# Substitutions in a minibinder against Herbaspirillum ferredoxin

This site on ferredoxin from Herbaspirillum poses a problem of mixed chemistry. Its largely helical surface places aromatic and aliphatic side chains among glutamates and arginines, so a binder must cover nonpolar groups while leaving charged ones access to water or a partner. The binder here is an 85-residue minibinder that meets the site with two helices. All structures are computed, and every effect on binding is a prediction rather than a measurement.

Target sequence: MSTQTVSETRNVHQSSQQTSSSSSMTTCLQACQHCHEVCRKAAFGISPAAAQELAADDVRLLLECAELCQLSANWQLAGSQYCRQICGICAEVCRHCQARCNANDDMQECATVCQRCAESCEAMSSMS

Starting binder: GIDTEGLSKEQKEALAFVNRQKLMAKASFKNQMRAFEIAKKKTKEKGGPEAKDLLKHLEKSRKAAKKLHKEQMKAFEALMEAIAN

Predicted structure:
Amino acid sequence: MSTQTVSETRNVHQSSQQTSSSSSMTTCLQACQHCHEVCRKAAFGISPAAAQELAADDVRLLLECAELCQLSANWQLAGSQYCRQICGICAEVCRHCQARCNANDDMQECATVCQRCAESCEAMSSMS
Amino acid sequence: GIDTEGLSKEQKEALAFVNRQKLMAKASFKNQMRAFEIAKKKTKEKGGPEAKDLLKHLEKSRKAAKKLHKEQMKAFEALMEAIAN
């Protein structure tokens, strides 16, 4: 009864505040979408050459990071009241993925994209 | 299996492309399910007044993702049959 009304009211308020910060939200959304793409490409297009040092666990981390970024982007697009919380979780995983990519000279694009995504998600998660 | 002997080069290329997309969708789905588990675990660890509602929303989203994946697999199979016929 009041749950629907409260949820609609909170969504409108958060959307209005996030709309007034629309350049930051657009930046975070684009960073999440880009991180999703780059991490997937890294995981699926990793060369079988020995220059690629990632273990199976690291490939799994890339794919999990990609799907968390997509989840975060989807909830940002939907105006979810939990957008900041999911972005905080996404940022933590992106930081872990960034660290793993930094250890591999062939993964520097992925490391940069994960860093940008983590920074954007941290900014989003700390917004009031 | 689809018999490719009677298919045009364009049909063969389209089938190979669609099959690659299907395989990538399967791999992505497995990791999407793991991402939901990671998000649920981190939500439980952080706790707080909104944790229960966030967990419910995550579970609802996970179920919707499973339903969409099943529909996506059916769509890939139907598309490959259409390309071959």

Each design is made from, and compared with, the best one so far, called the parent.

## L54I

Binder Leu54, in helix 2, rests against target Trp75, Tyr82 and Gln85. Modelling L54I suggests better binding to the target, and this design becomes the parent. Ile54 keeps the contacts with Tyr82 and Gln85 but adds none. Its branching nearer the backbone may fit better, though the contacts alone do not explain the gain.

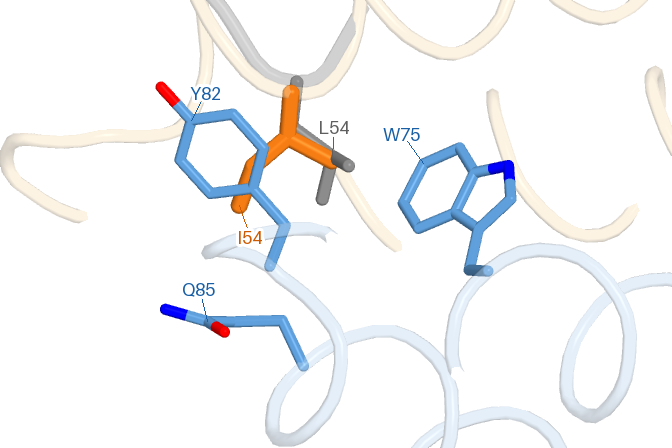
L54I beside target Trp75, Tyr82 and Gln85, with the old side chain gray, the new one orange and target residues blue. These views use one predicted model apiece and draw its polar contacts as dashes; the text counts only contacts that most of the models share.

## N31L

Binder Asn31, in helix 1, touches target Leu63. The N31L variant's predicted affinity is lower than the parent's, so Asn31 stays. Leu31 reaches target Leu63 and Glu67, but binder Met24 and Ala27 lose target Phe44, and binder Gln32 loses Glu67. The bulkier side chain may disturb how the helix sits.

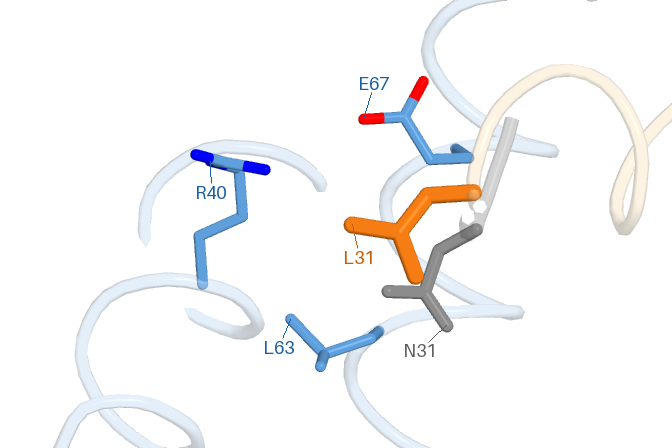
N31L with target Arg40, Leu63 and Glu67.

## H57R

Binder His57, in helix 2, lies against target Trp75 and Tyr82. H57R greatly weakens modelled binding and is dropped. The variant cannot be placed reliably on the target, so its contacts are unknown. A compact ring plausibly suits this aromatic patch better than a long, flexible cation.

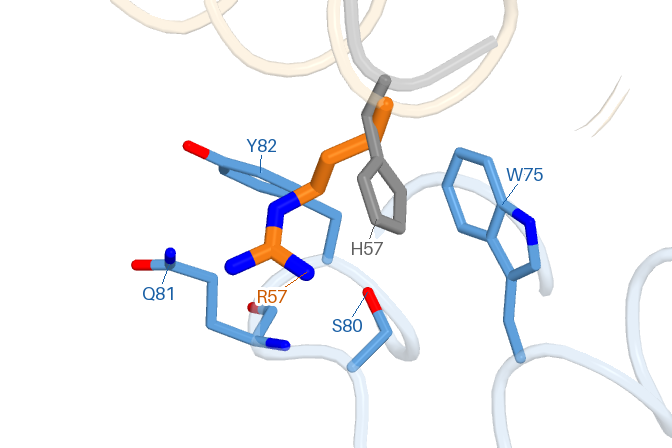
The H57R variant laid onto the parent's pose, with target Trp75, Ser80, Gln81 and Tyr82.

## S61L

Binder Ser61, in helix 2, hydrogen-bonds to target Trp75. The expected effect of S61L on affinity is strongly detrimental, and the parent stands. No dependable model of the complex emerges. Leucine's side chain cannot form the hydrogen bond and may also crowd the indole ring.

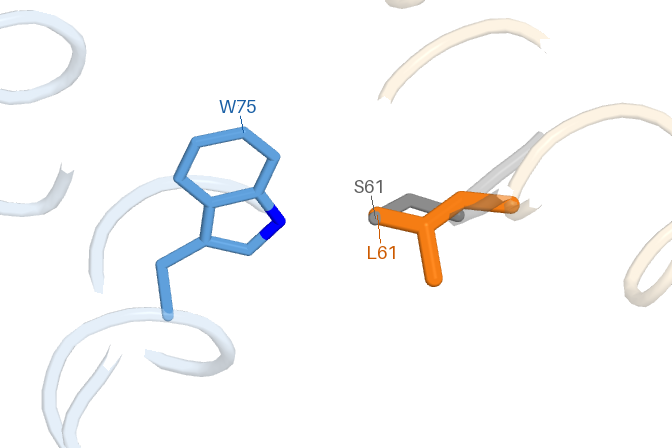
S61L with target Trp75.

## D53M

Binder Asp53, in helix 2, contacts target Tyr82. As a result of D53M, predicted affinity is neither appreciably gained nor lost, and Asp53 stays. Methionine meets the same ring, suggesting that this contact does not need a charge.

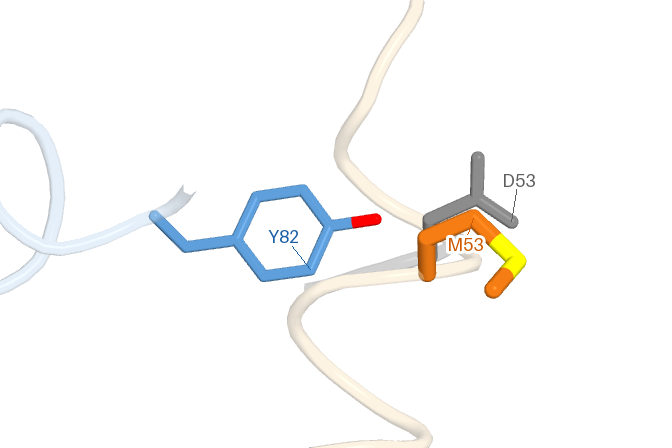
D53M with target Tyr82.

## A35G and F36H

In helix 1, binder Ala35 sits against target Glu67 and Leu68, and binder Phe36 against target Leu71. There is reason to expect that A35G with F36H makes binding much weaker, and neither is kept. The binder's placement becomes uncertain. Glycine may loosen the helix and histidine may be too polar for Leu71, but their effects cannot be separated.

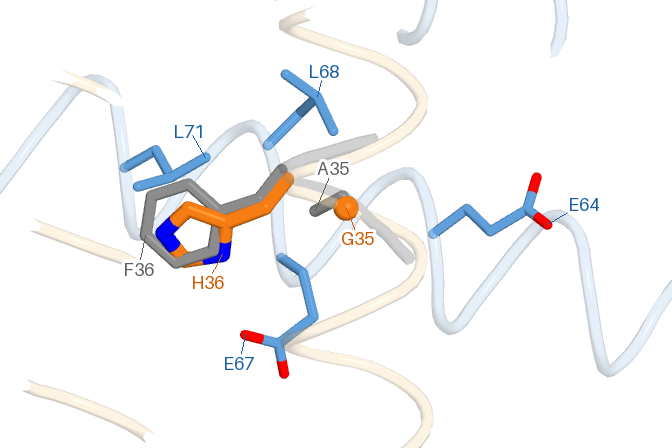
A35G and F36H with target Glu64, Glu67, Leu68 and Leu71.

## E50D

Binder Glu50, in helix 2, touches target Tyr82 and hydrogen-bonds to target Gln85. Modelling E50D suggests essentially unchanged binding, so the parent remains. Asp50 makes both interactions, and the shorter carboxylate apparently reaches far enough.

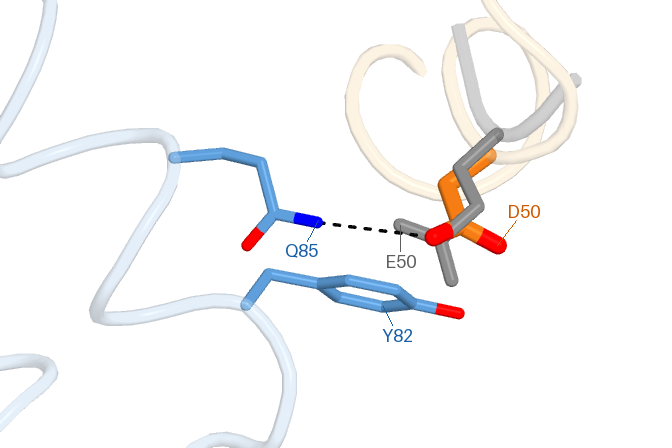
E50D with target Tyr82 and Gln85.

## F36Y

Binder Phe36 leans on target Leu71. The F36Y variant's computed affinity is lower than the parent's, and phenylalanine stays. Tyr36 still meets Leu71, so no lost contact accounts for the decline. The added hydroxyl may be costly to remove from water beside a nonpolar partner.

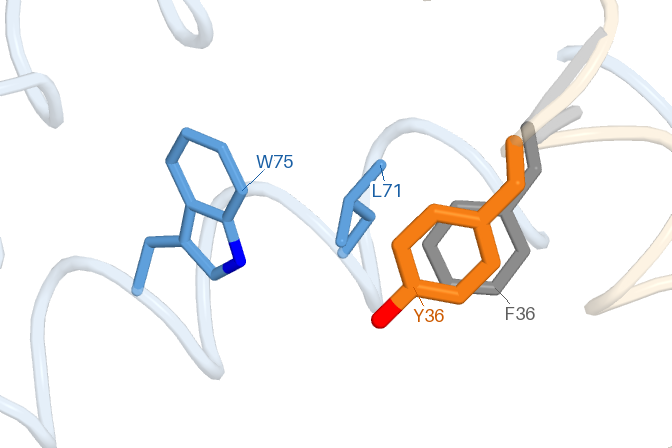
F36Y with target Leu71 and Trp75.

## R34Y

Binder Arg34, in helix 1, contacts target Glu64 and lies near the like charge of target Arg60. R34Y is predicted to weaken binding and is set aside. Tyr34 only grazes those residues. Losing contact and charge complementarity with Glu64 probably outweighs any relief from repulsion.

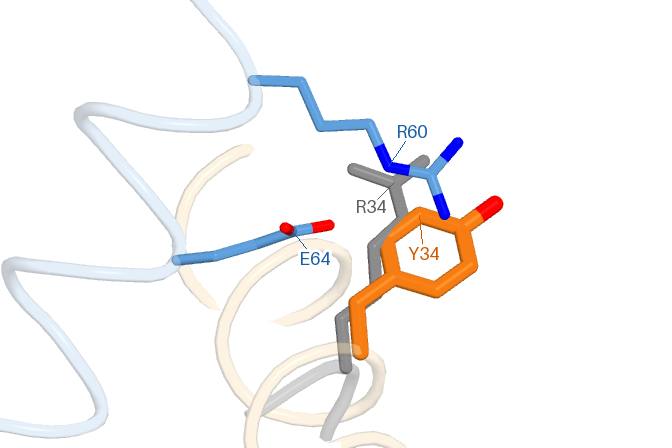
R34Y with target Arg60 and Glu64.

## S61F

Binder Ser61 offers its hydroxyl to target Trp75. The expected effect of S61F on affinity is detrimental, so serine stays. Phe61 lies against the indole without a hydrogen bond, and ring contact seems an inadequate replacement for the polar interaction.

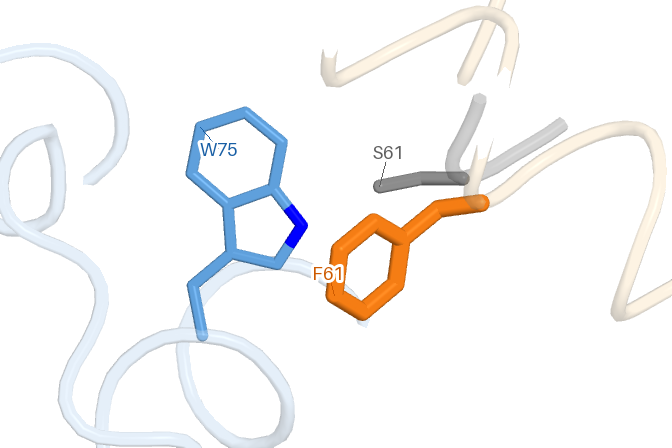
S61F with target Trp75.

## I38Y and D53E

Binder Ile38, in helix 1, touches target Glu64 and Leu68, while binder Asp53 touches target Tyr82. With I38Y and D53E together, little predicted affinity is gained or lost, and neither is carried forward. Tyr38 keeps Leu68 and trades Glu64 for target Ile89 and Val93, while Glu53 stays on Tyr82. Binder Arg20 also gains a hydrogen bond to the backbone of target Phe44. These changes may offset one another.

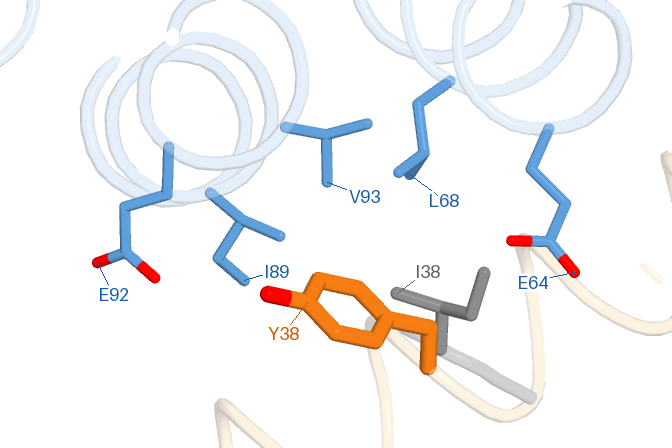
I38Y with target Glu64, Leu68, Ile89, Glu92 and Val93.

## Q32Y and D53F

Binder Gln32, in helix 1, meets target Glu67, and binder Asp53 meets target Tyr82. There is reason to expect that Q32Y with D53F makes binding neither clearly stronger nor weaker, so the parent stands. Tyr32 adds contacts with target Gln70 and Leu71 and a hydrogen bond to target Asn74. Phe53 touches Tyr82, but binder Glu50 no longer does. Extra contacts evidently need not bring a net benefit.

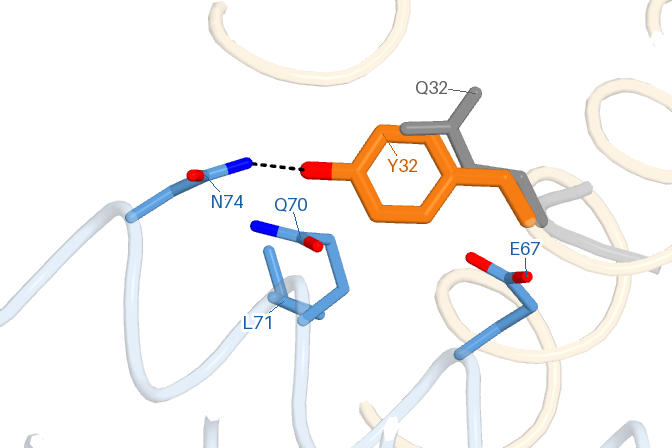
Q32Y with target Glu67, Gln70, Leu71 and Asn74.

## N31G

Binder Asn31 rests on target Leu63. N31G greatly strengthens predicted binding, and this design becomes the parent. Gly31 makes only glancing contact with target Leu63, Glu64 and Glu67. Glycine usually costs helix stability, but removing the side chain here may relieve crowding or avoid burying an amide. Crowding would also fit the leucine result.

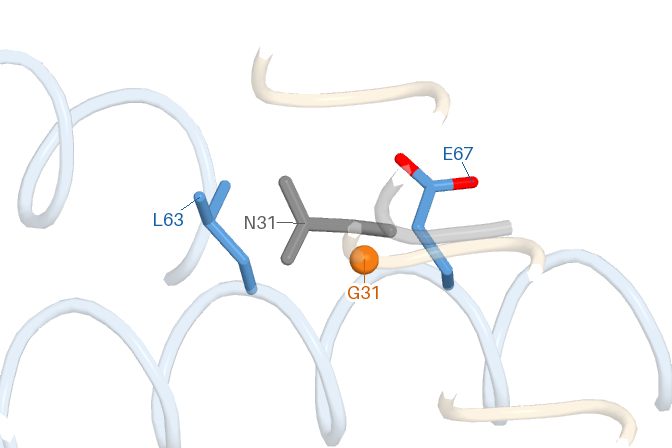
N31G with target Leu63 and Glu67.

## S61D and L79E

Binder Ser61 hydrogen-bonds to target Trp75, while binder Leu79, farther along helix 2, has no persistent target contact. Modelling S61D with L79E suggests better binding, and both enter the parent. Asp61 retains the hydrogen bond, Glu79 likewise lacks a steady partner, and binder Lys42 gains packing against target Glu92. A carboxylate may be a better acceptor for the indole NH, but neither substitution is tested alone.

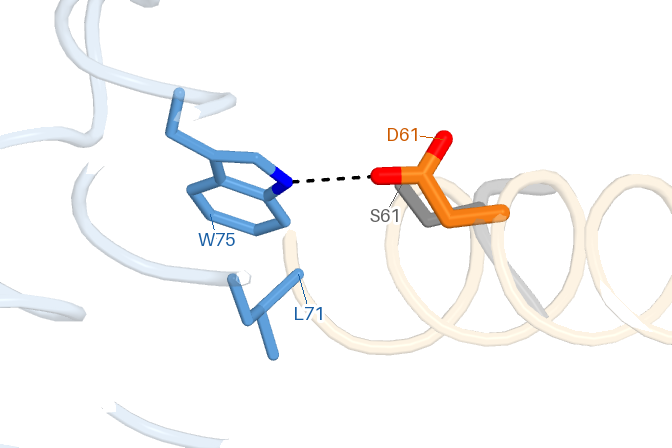
S61D with target Leu71 and Trp75.

## F36I and E50S

Binder Phe36 contacts target Leu71, and binder Glu50 engages target Tyr82 and Gln85. With F36I and E50S, computed affinity is about the same as the parent's, and neither is kept. Ile36 scarcely reaches Leu71, and Ser50 keeps Tyr82 but loses the hydrogen bond to Gln85. Binder Asp61 now touches Leu71, which may partly compensate.

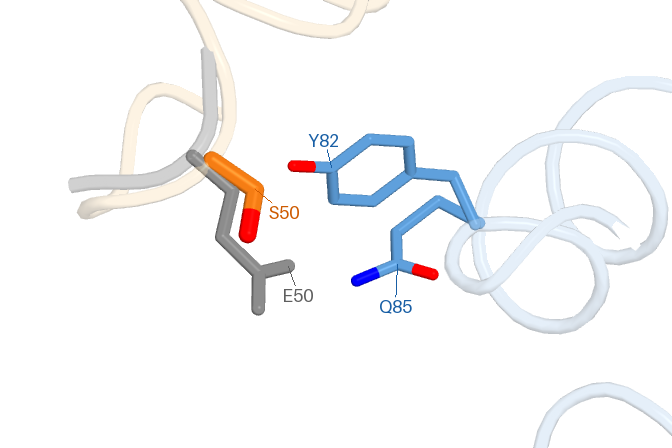
E50S with target Tyr82 and Gln85.

## G31Q

Binder Gly31 just brushes target Leu63, Glu64 and Glu67. G31Q weakens modelled binding, so glycine stays. Gln31 settles against Leu63, while binder Lys42 loses its packing with target Glu92. This again suggests that there is little room for a side chain.

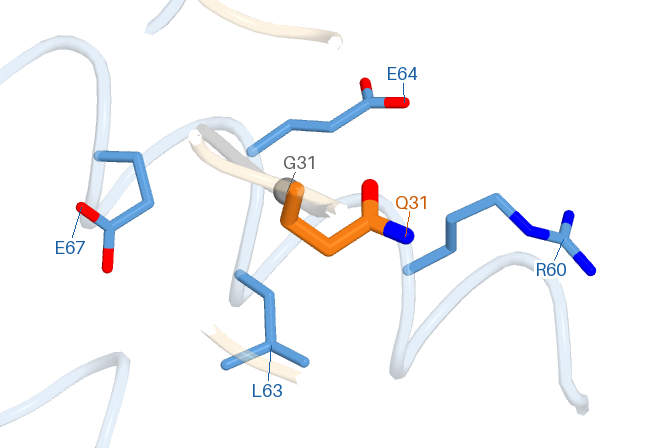
G31Q with target Arg60, Leu63, Glu64 and Glu67.

## A39S and I54T

Binder Ala39, in helix 1, lightly touches target Leu68, Leu71, Ile86 and Ile89. In this parent, binder Ile54 contacts target Trp75, Tyr82 and Gln85. As a result of A39S and I54T, much predicted affinity is lost, and both are dropped. The binder adopts a different pose, with Ser39 against target Leu77 and Thr54 lacking a lasting contact. Hydroxyls probably suit these largely nonpolar surroundings poorly, though either substitution could be responsible.

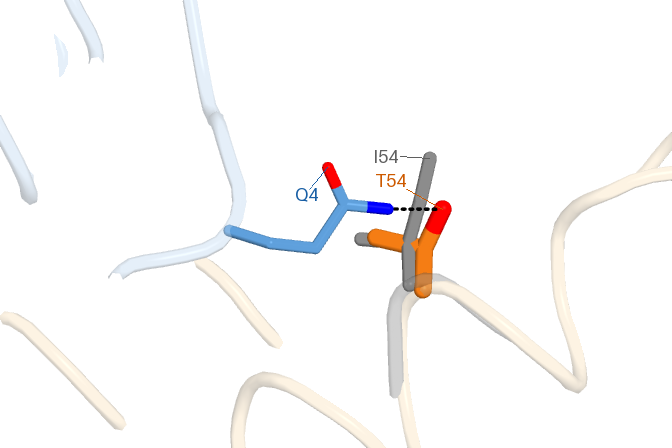
I54T with target Gln4, showing the parent laid onto the new pose.

## The resulting design

The best design carries N31G, L54I, S61D and L79E. Its predicted binding is far better than that of the start, and its interface is modelled with confidence.

Final binder: GIDTEGLSKEQKEALAFVNRQKLMAKASFKGQMRAFEIAKKKTKEKGGPEAKDILKHLEKDRKAAKKLHKEQMKAFEAEMEAIAN

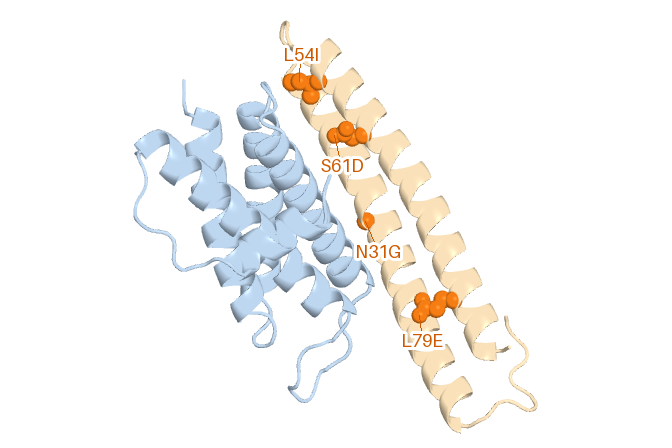
The whole final complex, with the target pale blue, the binder pale orange and side chains that differ from the start as orange spheres.

## What this target wants from a binder

On binder helix 1, the predictions favor glycine at position 31, facing target Leu63, over asparagine, leucine or glutamine. They prefer arginine at 34, beside target Glu64, and phenylalanine at 36, against target Leu71, to tyrosine at either position. Alanines at 35 and 39 appear worth keeping, though that evidence comes from paired substitutions. In the final model, binder Arg20, Met24 and Ala27 engage target Phe44, and binder Lys42 and Lys46 form salt bridges with target Glu92, but these positions are not varied.

On helix 2, the predictions favor a close match to target Trp75 and Tyr82, with isoleucine at 54, histidine at 57 and a small hydrogen-bond acceptor at 61. Binder positions 50 and 53 tolerate varied side chains. The models argue against arginine at 57, large hydrophobic residues at 61, and hydroxyls introduced together at 39 and 54.